Q: A phenylalanine on a strand of the target, a cytidyltransferase-like protein, touches both chains of the starting antibody Fv.

The target sequence is: MTDKTVMASGCFDLLHAGHIAFFKTAAKYGKLHVFLGRDENLKLLKGKAPYFSQEERKFMVGAVRFVEQAYIASGMGMLDFADDMRALKPDYFIVNSDGFTPGKK

The starting Fv is: VH: QVQLQESGPGLVAPSQSLSITCTVSGFSETTYVDNWVRQPPGKGLEWLGMIFDKGFTFYNSALKSRLSISKDNSKSQVFLKMNSLHTDDTARYYCARLTDKGIAYWGQGTTLTVSS VL: DIVLTQSPASLSASVGETVTITCRASGNIGTLLAWYQQKQGKSPQLLVYYASYLADGVPSRFSGSGSGTQYSLKINSLQPDDFGSYYCQHSHIVPYTFGGGTKLEIK

Structure prediction before any mutation:
Amino acid sequence: MTDKTVMASGCFDLLHAGHIAFFKTAAKYGKLHVFLGRDENLKLLKGKAPYFSQEERKFMVGAVRFVEQAYIASGMGMLDFADDMRALKPDYFIVNSDGFTPGKK
Amino acid sequence: QVQLQESGPGLVAPSQSLSITCTVSGFSETTYVDNWVRQPPGKGLEWLGMIFDKGFTFYNSALKSRLSISKDNSKSQVFLKMNSLHTDDTARYYCARLTDKGIAYWGQGTTLTVSS
Amino acid sequence: DIVLTQSPASLSASVGETVTITCRASGNIGTLLAWYQQKQGKSPQLLVYYASYLADGVPSRFSGSGSGTQYSLKINSLQPDDFGSYYCQHSHIVPYTFGGGTKLEIK
Repeated sequence: MTDKTVMASGCFDLLHAGHIAFFKTAAKYGKLHVFLGRDENLKLLKGKAPYFSQEERKFMVGAVRFVEQAYIASGMGMLDFADDMRALKPDYFIVNSDGFTPGKK
Repeated sequence: QVQLQESGPGLVAPSQSLSITCTVSGFSETTYVDNWVRQPPGKGLEWLGMIFDKGFTFYNSALKSRLSISKDNSKSQVFLKMNSLHTDDTARYYCARLTDKGIAYWGQGTTLTVSS
Repeated sequence: DIVLTQSPASLSASVGETVTITCRASGNIGTLLAWYQQKQGKSPQLLVYYASYLADGVPSRFSGSGSGTQYSLKINSLQPDDFGSYYCQHSHIVPYTFGGGTKLEIK
């Protein structure tokens, strides 16, 4: 019960205080696992590559104390995390307006 | 273009189980999440749960022990099952499809009455 | 779970008036809020997504706004067709929730 798993996904390029506040909020629900969009996927969806590579974004996000672990999403498209979600089996899925997620344009 | 249609039993006795089928047609987009929502007579909307395109599910916290959502992509069908029915489960049950523009596609709903 | 509190629960207004319905979230939902209209005996219809974007086919007299925990739906120049119930709904964290609804009656 106390070891719930929380999943978040997004780009998290140019990490800023708003991202950290979001991670802090998400971590209140349990162990936070963050999945980062691939560089090629973000270029396809947003029309331009992120400023930081996926490996740089993974390293930076994984260093945030509210984040249990950071990952590179395994898929493509708007639901690039779908296979990761099946593997992780999270108790909660949380979305920030800064990233690509279901129900966001 | 897009149509969702719910099909269910209509009337069920207390303590029995509900099974409702949502059939989806005309949808060409690749990004969506299917939801179940219910509305008791004269009351508001209550979110029941969702199923992602690869089959992972989330449920309403209060109802989680009684709910099961599954899908058959080959038939474009989504299923809702609910066990241990009470009379206060009487409601209209909707399936609805979440896209990048919110829950934009709703079925007409099917009414479930739980009565002895 | 995020609780959405709508105000008012019911509202009467005349054709041509401007009304505002509010939705307050128990926690920050990052503008991940939608508004739905439900006419008597019909399915809900999406009006607004991401707090402020109008769904296809929705008249421009509808507008949504807000951020953080406070959100509003504004209807300018009320028309007879606007009678019905209005619900807010968040998509910030699963489980999703709806507000309790606002019934709009035209005088």

What surrounds that residue?

A: Every structure and binding effect here is computed rather than measured, so read each as a prediction. HC and LC mark the binder's heavy and light chains, each numbered sequentially. That phenylalanine, target Phe93, meets HC Phe52, HC Phe58 and LC Val94. The heavy chain's CDR-H2 loop also covers target Met85 on a helix, while CDR-L3 makes backbone hydrogen bonds with target Phe93 and Val95.

Q: Is HC F56W + LC L32H likely to improve, impair or maintain binding?

A: It likely impairs binding relative to the starting design, our incumbent. HC Phe56 in CDR-H2 rests against target Met85, Arg86, Lys89 and Pro90, but the larger tryptophan finds no lasting partner. In CDR-L1, LC Leu32 touches target Val95, whereas the histidine meets target Tyr71 and Ile72, hydrogen bonding to the latter's backbone. The Fv docks differently, and either edit could be responsible.

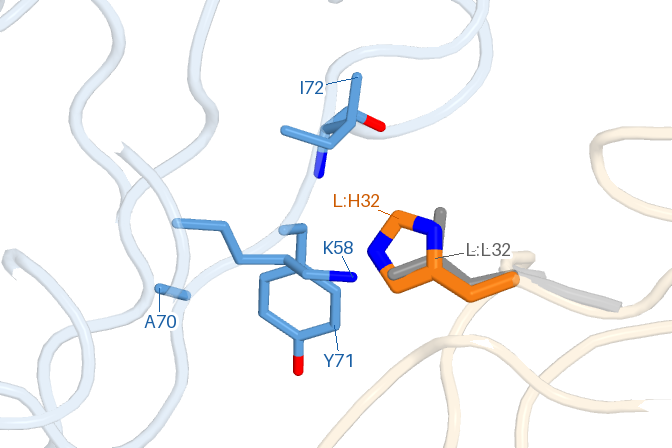
LC L32H is shown with the old binder laid onto the new pose, the old side chain gray, the new one orange, and target Lys58, Ala70, Tyr71 and Ile72 blue. These views use one predicted model apiece and draw its polar contacts as dashes; the text goes by what most predictions agree on, which may be fewer bonds.

Q: Which way does predicted affinity move with HC F58T + HC G102P?

A: Sharply downward. HC Phe58 in CDR-H2 spans target Met85, Pro90, Tyr92 and Phe93, while HC Gly102 in CDR-H3 only grazes target Gly103. The mutant has no reliable placement, so its contacts are unknown. A small, polar threonine probably cannot cover that hydrophobic patch, and proline may also distort its loop.

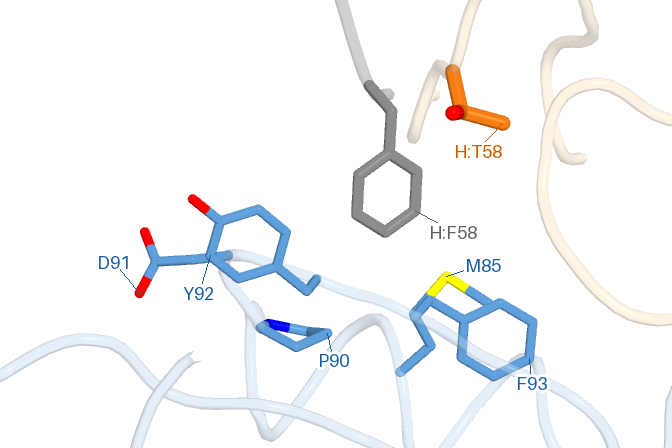
HC F58T is shown with target Met85, Pro90, Tyr92 and Phe93.

Q: How does the HC V33L + LC I93G mutant bind compared with the incumbent?

A: It is predicted to bind far more weakly. HC Val33 in CDR-H1 touches target Pro102, and LC Ile93 in CDR-L3 nestles among target Tyr29, Tyr92 and Ile94. No convincing complex emerges after the edits. Glycine removes a hydrophobic side chain and may loosen the loop that pairs with the target strand, though the longer leucine could contribute too.

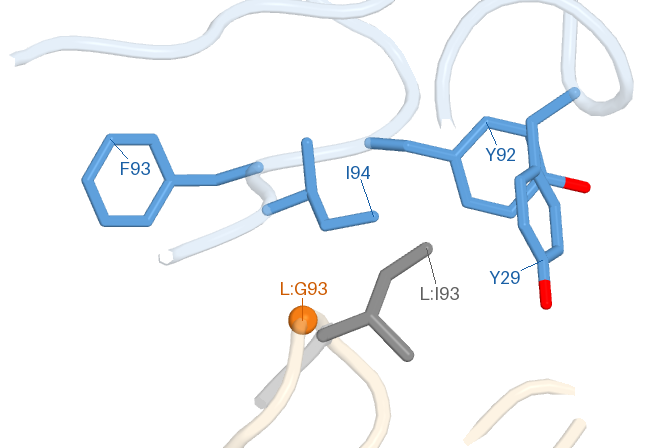
LC I93G is overlaid on the earlier pose beside target Tyr29, Tyr92 and Ile94.

Q: Would you expect HC D100F + HC G102I to improve, impair or maintain binding?

A: It likely impairs binding severely. Both CDR-H3 residues sit at the fringe, with HC Asp100 brushing target Gly103, Lys104 and Lys105, and HC Gly102 brushing target Gly103. The mutant's position is uncertain, and such light contacts do not explain the loss. Bulky hydrophobic groups may suit this lysine-bearing edge poorly or reshape the loop.

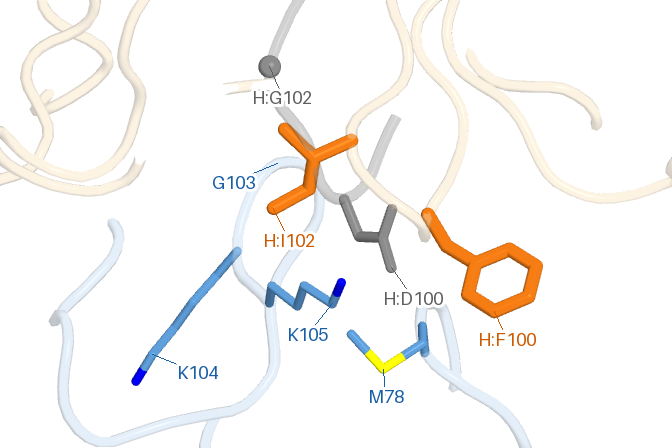
HC D100F + HC G102I is overlaid on the earlier pose near target Met78, Gly103, Lys104 and Lys105.

Q: In which direction does affinity go with HC F52W + HC D100E?

A: Far downward, by prediction. HC Phe52 in CDR-H2 fits against target Phe81, Met85 and Phe93, while HC Asp100 hardly reaches the target's tail. The mutant has no dependable docking. Glutamate keeps the charge, so crowding by tryptophan is a plausible cause, but the pair does not isolate it.

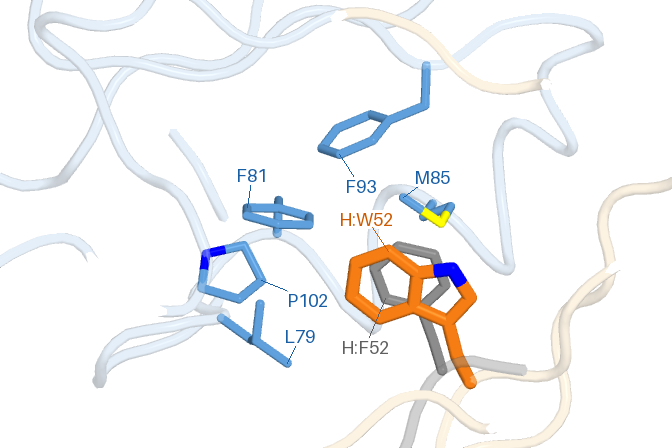
HC F52W is shown with target Phe81, Met85 and Phe93.

Q: Describe how HC F58I + LC Y50T binds relative to the incumbent.

A: Modelled binding is much weaker. The edits remove the HC Phe58 ring from the patch around target Met85 and Tyr92, and the CDR-L2 ring of LC Tyr50 from target Gly103 and Lys104. No trustworthy arrangement replaces those contacts. Both new side chains are shorter and branch near the backbone, so they may lack the necessary reach.

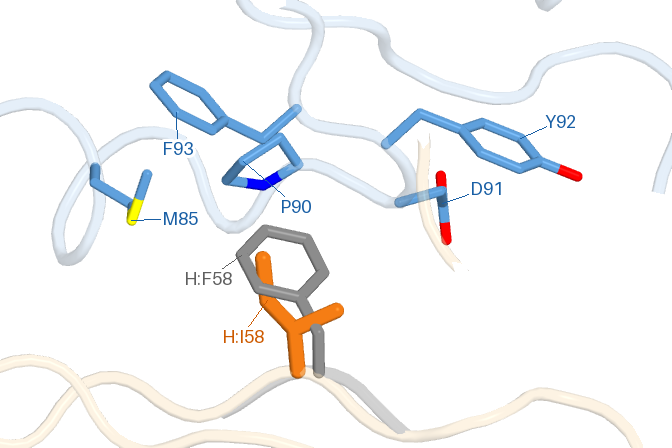
HC F58I is overlaid on the earlier pose beside target Met85, Pro90, Tyr92 and Phe93.

Q: Estimate whether HC F56Y + HC L98G improves, impairs or maintains binding.

A: It likely impairs binding greatly. HC Phe56 lies against target Met85, Arg86, Lys89 and Pro90, and HC Leu98 in CDR-H3 against target Pro102 and Gly103. The mutant cannot be placed with confidence. Tyrosine's added hydroxyl may fit poorly, while glycine gives up leucine's packing and could make the loop floppier.

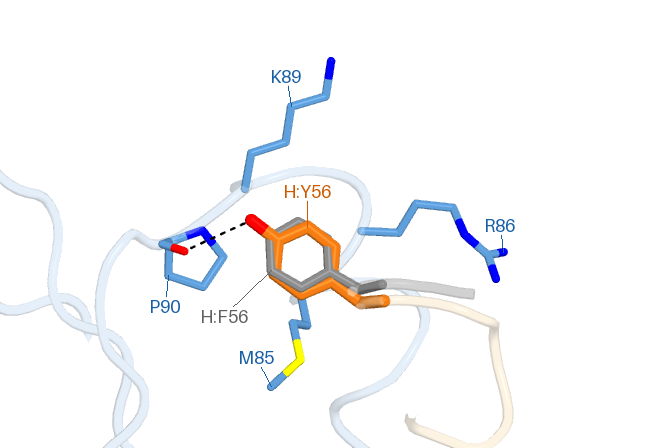
HC F56Y is shown with target Met85, Arg86, Lys89 and Pro90.

Q: Where does predicted affinity move with HC F56V + LC G30E?

A: Upward, and both edits carry forward into the new incumbent. HC Val56 keeps target Met85 and Arg86 while giving up Lys89 and Pro90, so a ring appears dispensable there. In CDR-L1, LC Gly30 only skims target Ser97, but glutamate settles against target Asn96 and Ser97, polar neighbours that plausibly suit it. LC Leu32 also gains target Asn96, and LC Val94 gains target Tyr92. Neither edit can take sole credit.

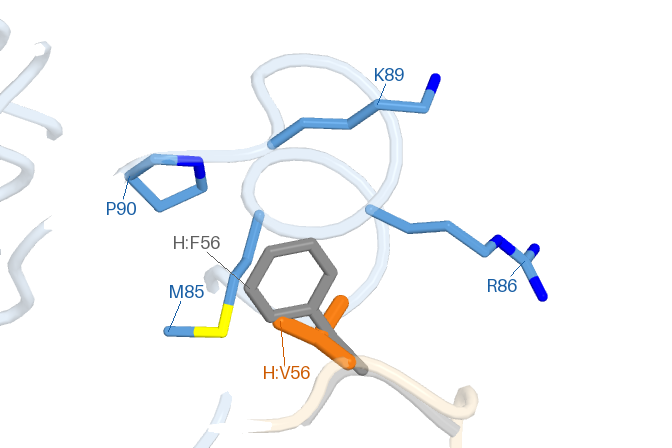
HC F56V is shown with target Met85, Arg86, Lys89 and Pro90.

Q: How does HC F52R + LC Y50K compare with this incumbent?

A: It is expected to bind far more weakly. HC Phe52 contacts target Phe81, Met85 and Phe93. LC Tyr50 now lies against target Phe100 and Pro102, with a hydrogen bond to the former's backbone. The mutant has no clear bound position. Burying arginine's charge among hydrophobic residues is probably costly, and lysine may not replace tyrosine's ring and hydroxyl.

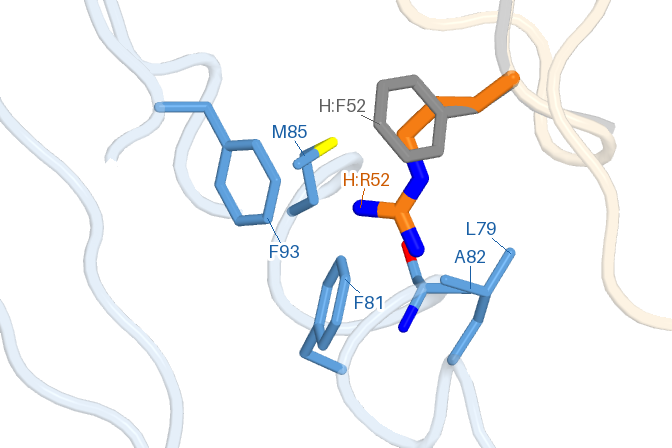
HC F52R is overlaid on the earlier pose beside target Phe81, Met85 and Phe93.

Q: Should HC F52I + LC E30W improve, impair or maintain binding?

A: It likely impairs binding by a wide margin. HC Ile52 keeps target Met85 but loses Phe81 and Phe93. LC Trp30 keeps target Asn96 and trades Ser97 for Ala21 and Phe22. Elsewhere, HC Phe58 loses target Pro90 and Tyr92, and LC Val94 also loses that tyrosine. New packing at the rim apparently does not compensate for a looser centre.

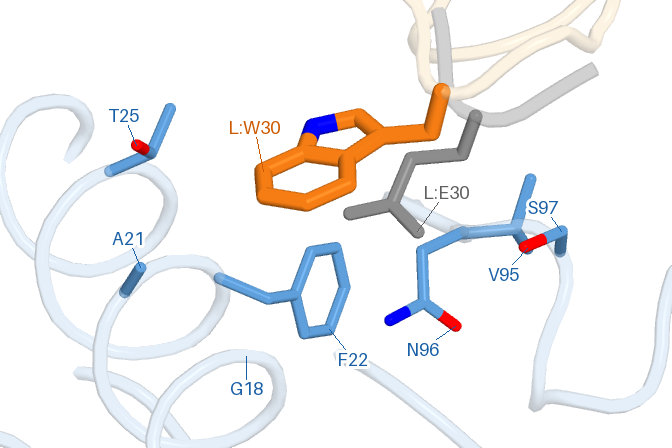
LC E30W is shown with target Ala21, Phe22, Asn96 and Ser97.

Q: Which direction does affinity take with HC F52Y + LC I93L?

A: The prediction is steeply downward. Both edits look conservative, but HC Phe52 sits against target Phe81, Met85 and Phe93, and LC Ile93 against target Tyr29, Tyr92 and Ile94. Without a credible mutant complex, the cause remains a guess: the hydroxyl may lack room or a polar partner, and leucine's branching may fit less well.

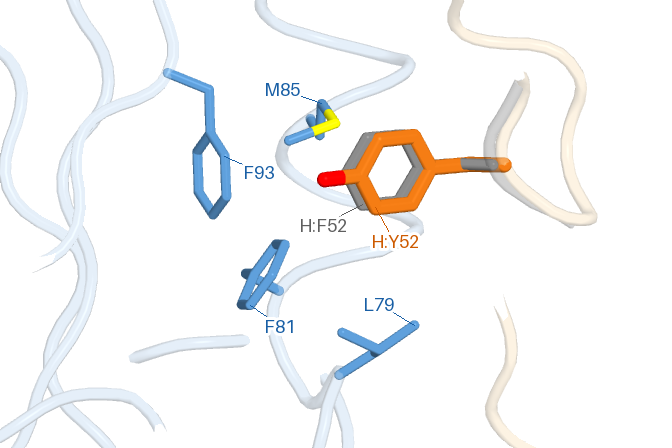
HC F52Y is overlaid on the earlier pose beside target Leu79, Phe81, Met85 and Phe93.

Q: Describe the binding of HC T31S + LC Y53R next to the incumbent's.

A: It is predicted to bind more tightly, so both edits join the incumbent. In CDR-H1, HC Thr31 touches target Leu79, while serine reaches Met78 as well, perhaps because losing a methyl lets it approach more closely. In CDR-L2, LC Tyr53 touches target Pro102, but arginine holds no persistent contact. The contacts explain no benefit from arginine, and the two effects cannot be separated.

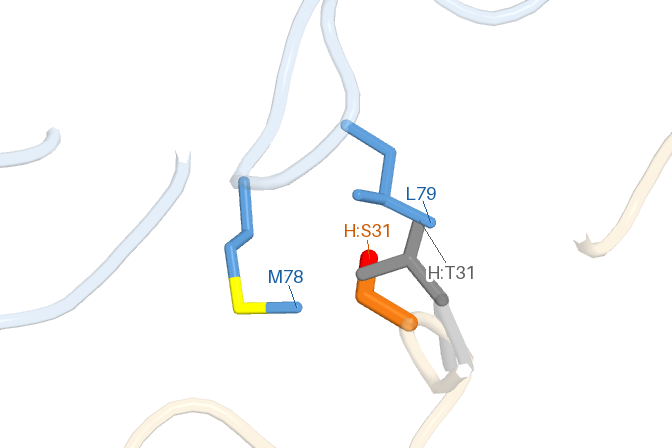
HC T31S is shown with target Met78 and Leu79.

Q: Is HC S31V + LC H92L expected to improve, impair or maintain binding?

A: It likely impairs binding heavily. HC Val31 retains target Met78 and Leu79. In CDR-L3, LC Leu92 keeps target Ile94 and the backbone pairing with Val95, but loses histidine's contact with target Phe22 and its additional hydrogen bond to the Val95 backbone. Leucine's side chain cannot form that bond, which may explain much of the drop. LC Leu32 also loses target Asn96, although HC Leu98 gains target Pro102 and LC Tyr49 gains target Gly103.

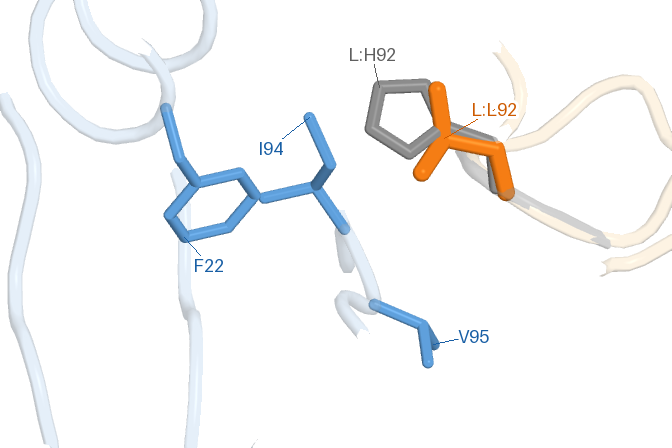
LC H92L is shown with target Phe22, Ile94 and Val95.

Q: Which way does modelled affinity go with HC F58M + LC I93L?

A: Downward. HC Met58 keeps target Met85, Tyr92 and Phe93 but loses Pro90, while LC Leu93 keeps isoleucine's partners. The Fv shifts, taking HC Ser31 off target Met78 and Leu79, and HC Phe52 off target Phe93. In exchange, HC Thr30 meets target Lys105, HC Leu98 meets target Pro102, and HC Lys54 gains a backbone hydrogen bond with target Arg86. Flexible methionine may imitate the ring only partly, though either edit could drive the shift.

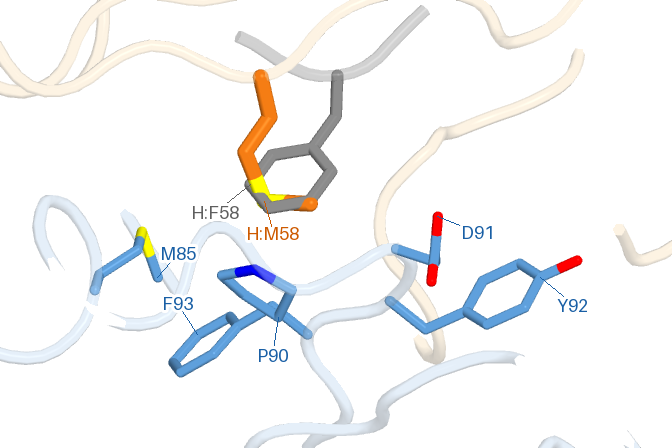
HC F58M is shown with target Met85, Pro90, Tyr92 and Phe93.

Q: How does the HC Y32F + LC V94I mutant fare against the incumbent?

A: Its computed binding is much weaker. HC Tyr32 in CDR-H1 grazes target Met78 and Leu79, and phenylalanine grazes only the latter. LC Ile94 preserves the backbone bond with target Phe93, but its packing moves from target Tyr92 to Phe93. LC Pro95 picks up that tyrosine, while HC Phe52 loses target Phe93. The larger isoleucine may intrude on the heavy chain's packing, though the missing hydroxyl could matter too.

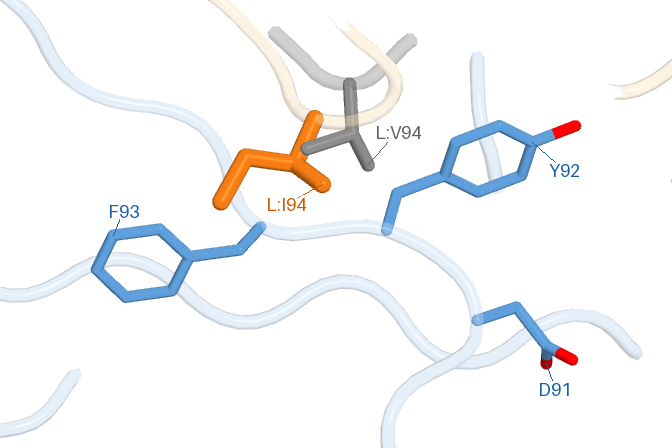
LC V94I is shown with target Asp91, Tyr92 and Phe93.

Q: Estimate whether HC F52M + HC F58I improves, impairs or maintains binding.

A: It likely impairs binding drastically. The incumbent's two rings share target Met85 and Phe93, and with both replaced there is no reliable bound structure. Methionine and isoleucine remain hydrophobic, which suggests that this surface also needs the breadth and flatness of an aromatic ring.

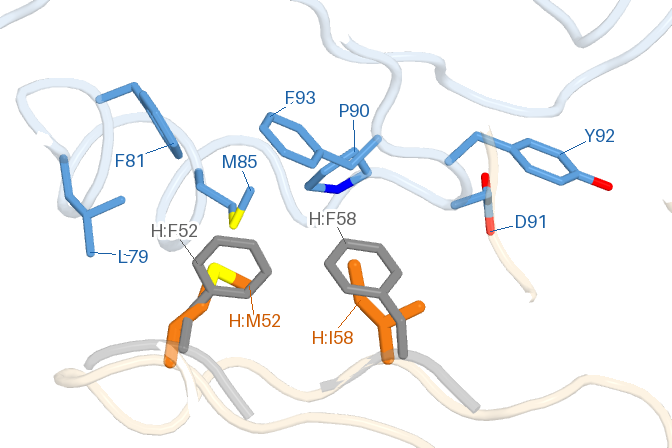
HC F52M + HC F58I is overlaid on the earlier pose beside target Phe81, Met85, Pro90, Tyr92 and Phe93.

Q: Which design is best overall?

A: The one carrying HC T31S + HC F56V + LC G30E + LC Y53R. It is predicted to bind far better than the start, with moderate confidence in its interface.

Its sequence is: VH: QVQLQESGPGLVAPSQSLSITCTVSGFSETSYVDNWVRQPPGKGLEWLGMIFDKGVTFYNSALKSRLSISKDNSKSQVFLKMNSLHTDDTARYYCARLTDKGIAYWGQGTTLTVSS VL: DIVLTQSPASLSASVGETVTITCRASGNIETLLAWYQQKQGKSPQLLVYYASRLADGVPSRFSGSGSGTQYSLKINSLQPDDFGSYYCQHSHIVPYTFGGGTKLEIK

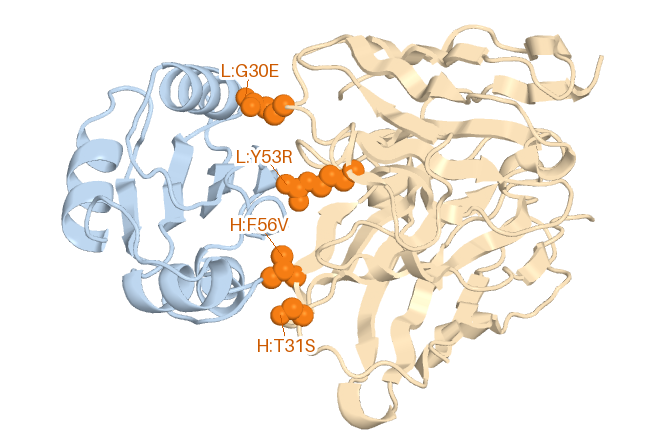
The whole final complex shows the target in pale blue and the binder in pale orange, with side chains that differ from the start as orange spheres.

Q: What does this target want from a binder?

A: The predictions favor HC Phe52 and HC Phe58 around target Met85 and Phe93, with HC Lys54 nearby forming a salt bridge to target Asp83. Along the target strand they favor CDR-L3 backbone pairing, supported by hydrogen-bonding LC His92, hydrophobic LC Ile93 and compact LC Val94. The rim leaves more freedom: small HC Ser31 and HC Val56 are accommodated, as is polar LC Glu30 beside target Asn96.

They disfavor changing the size or polarity of the central rings, removing the histidine's hydrogen bond, swapping packing side chains for glycine, and putting proline or bulky hydrophobic groups at the CDR-H3 fringe. Because the edits come in pairs, each preference for a single position remains an inference.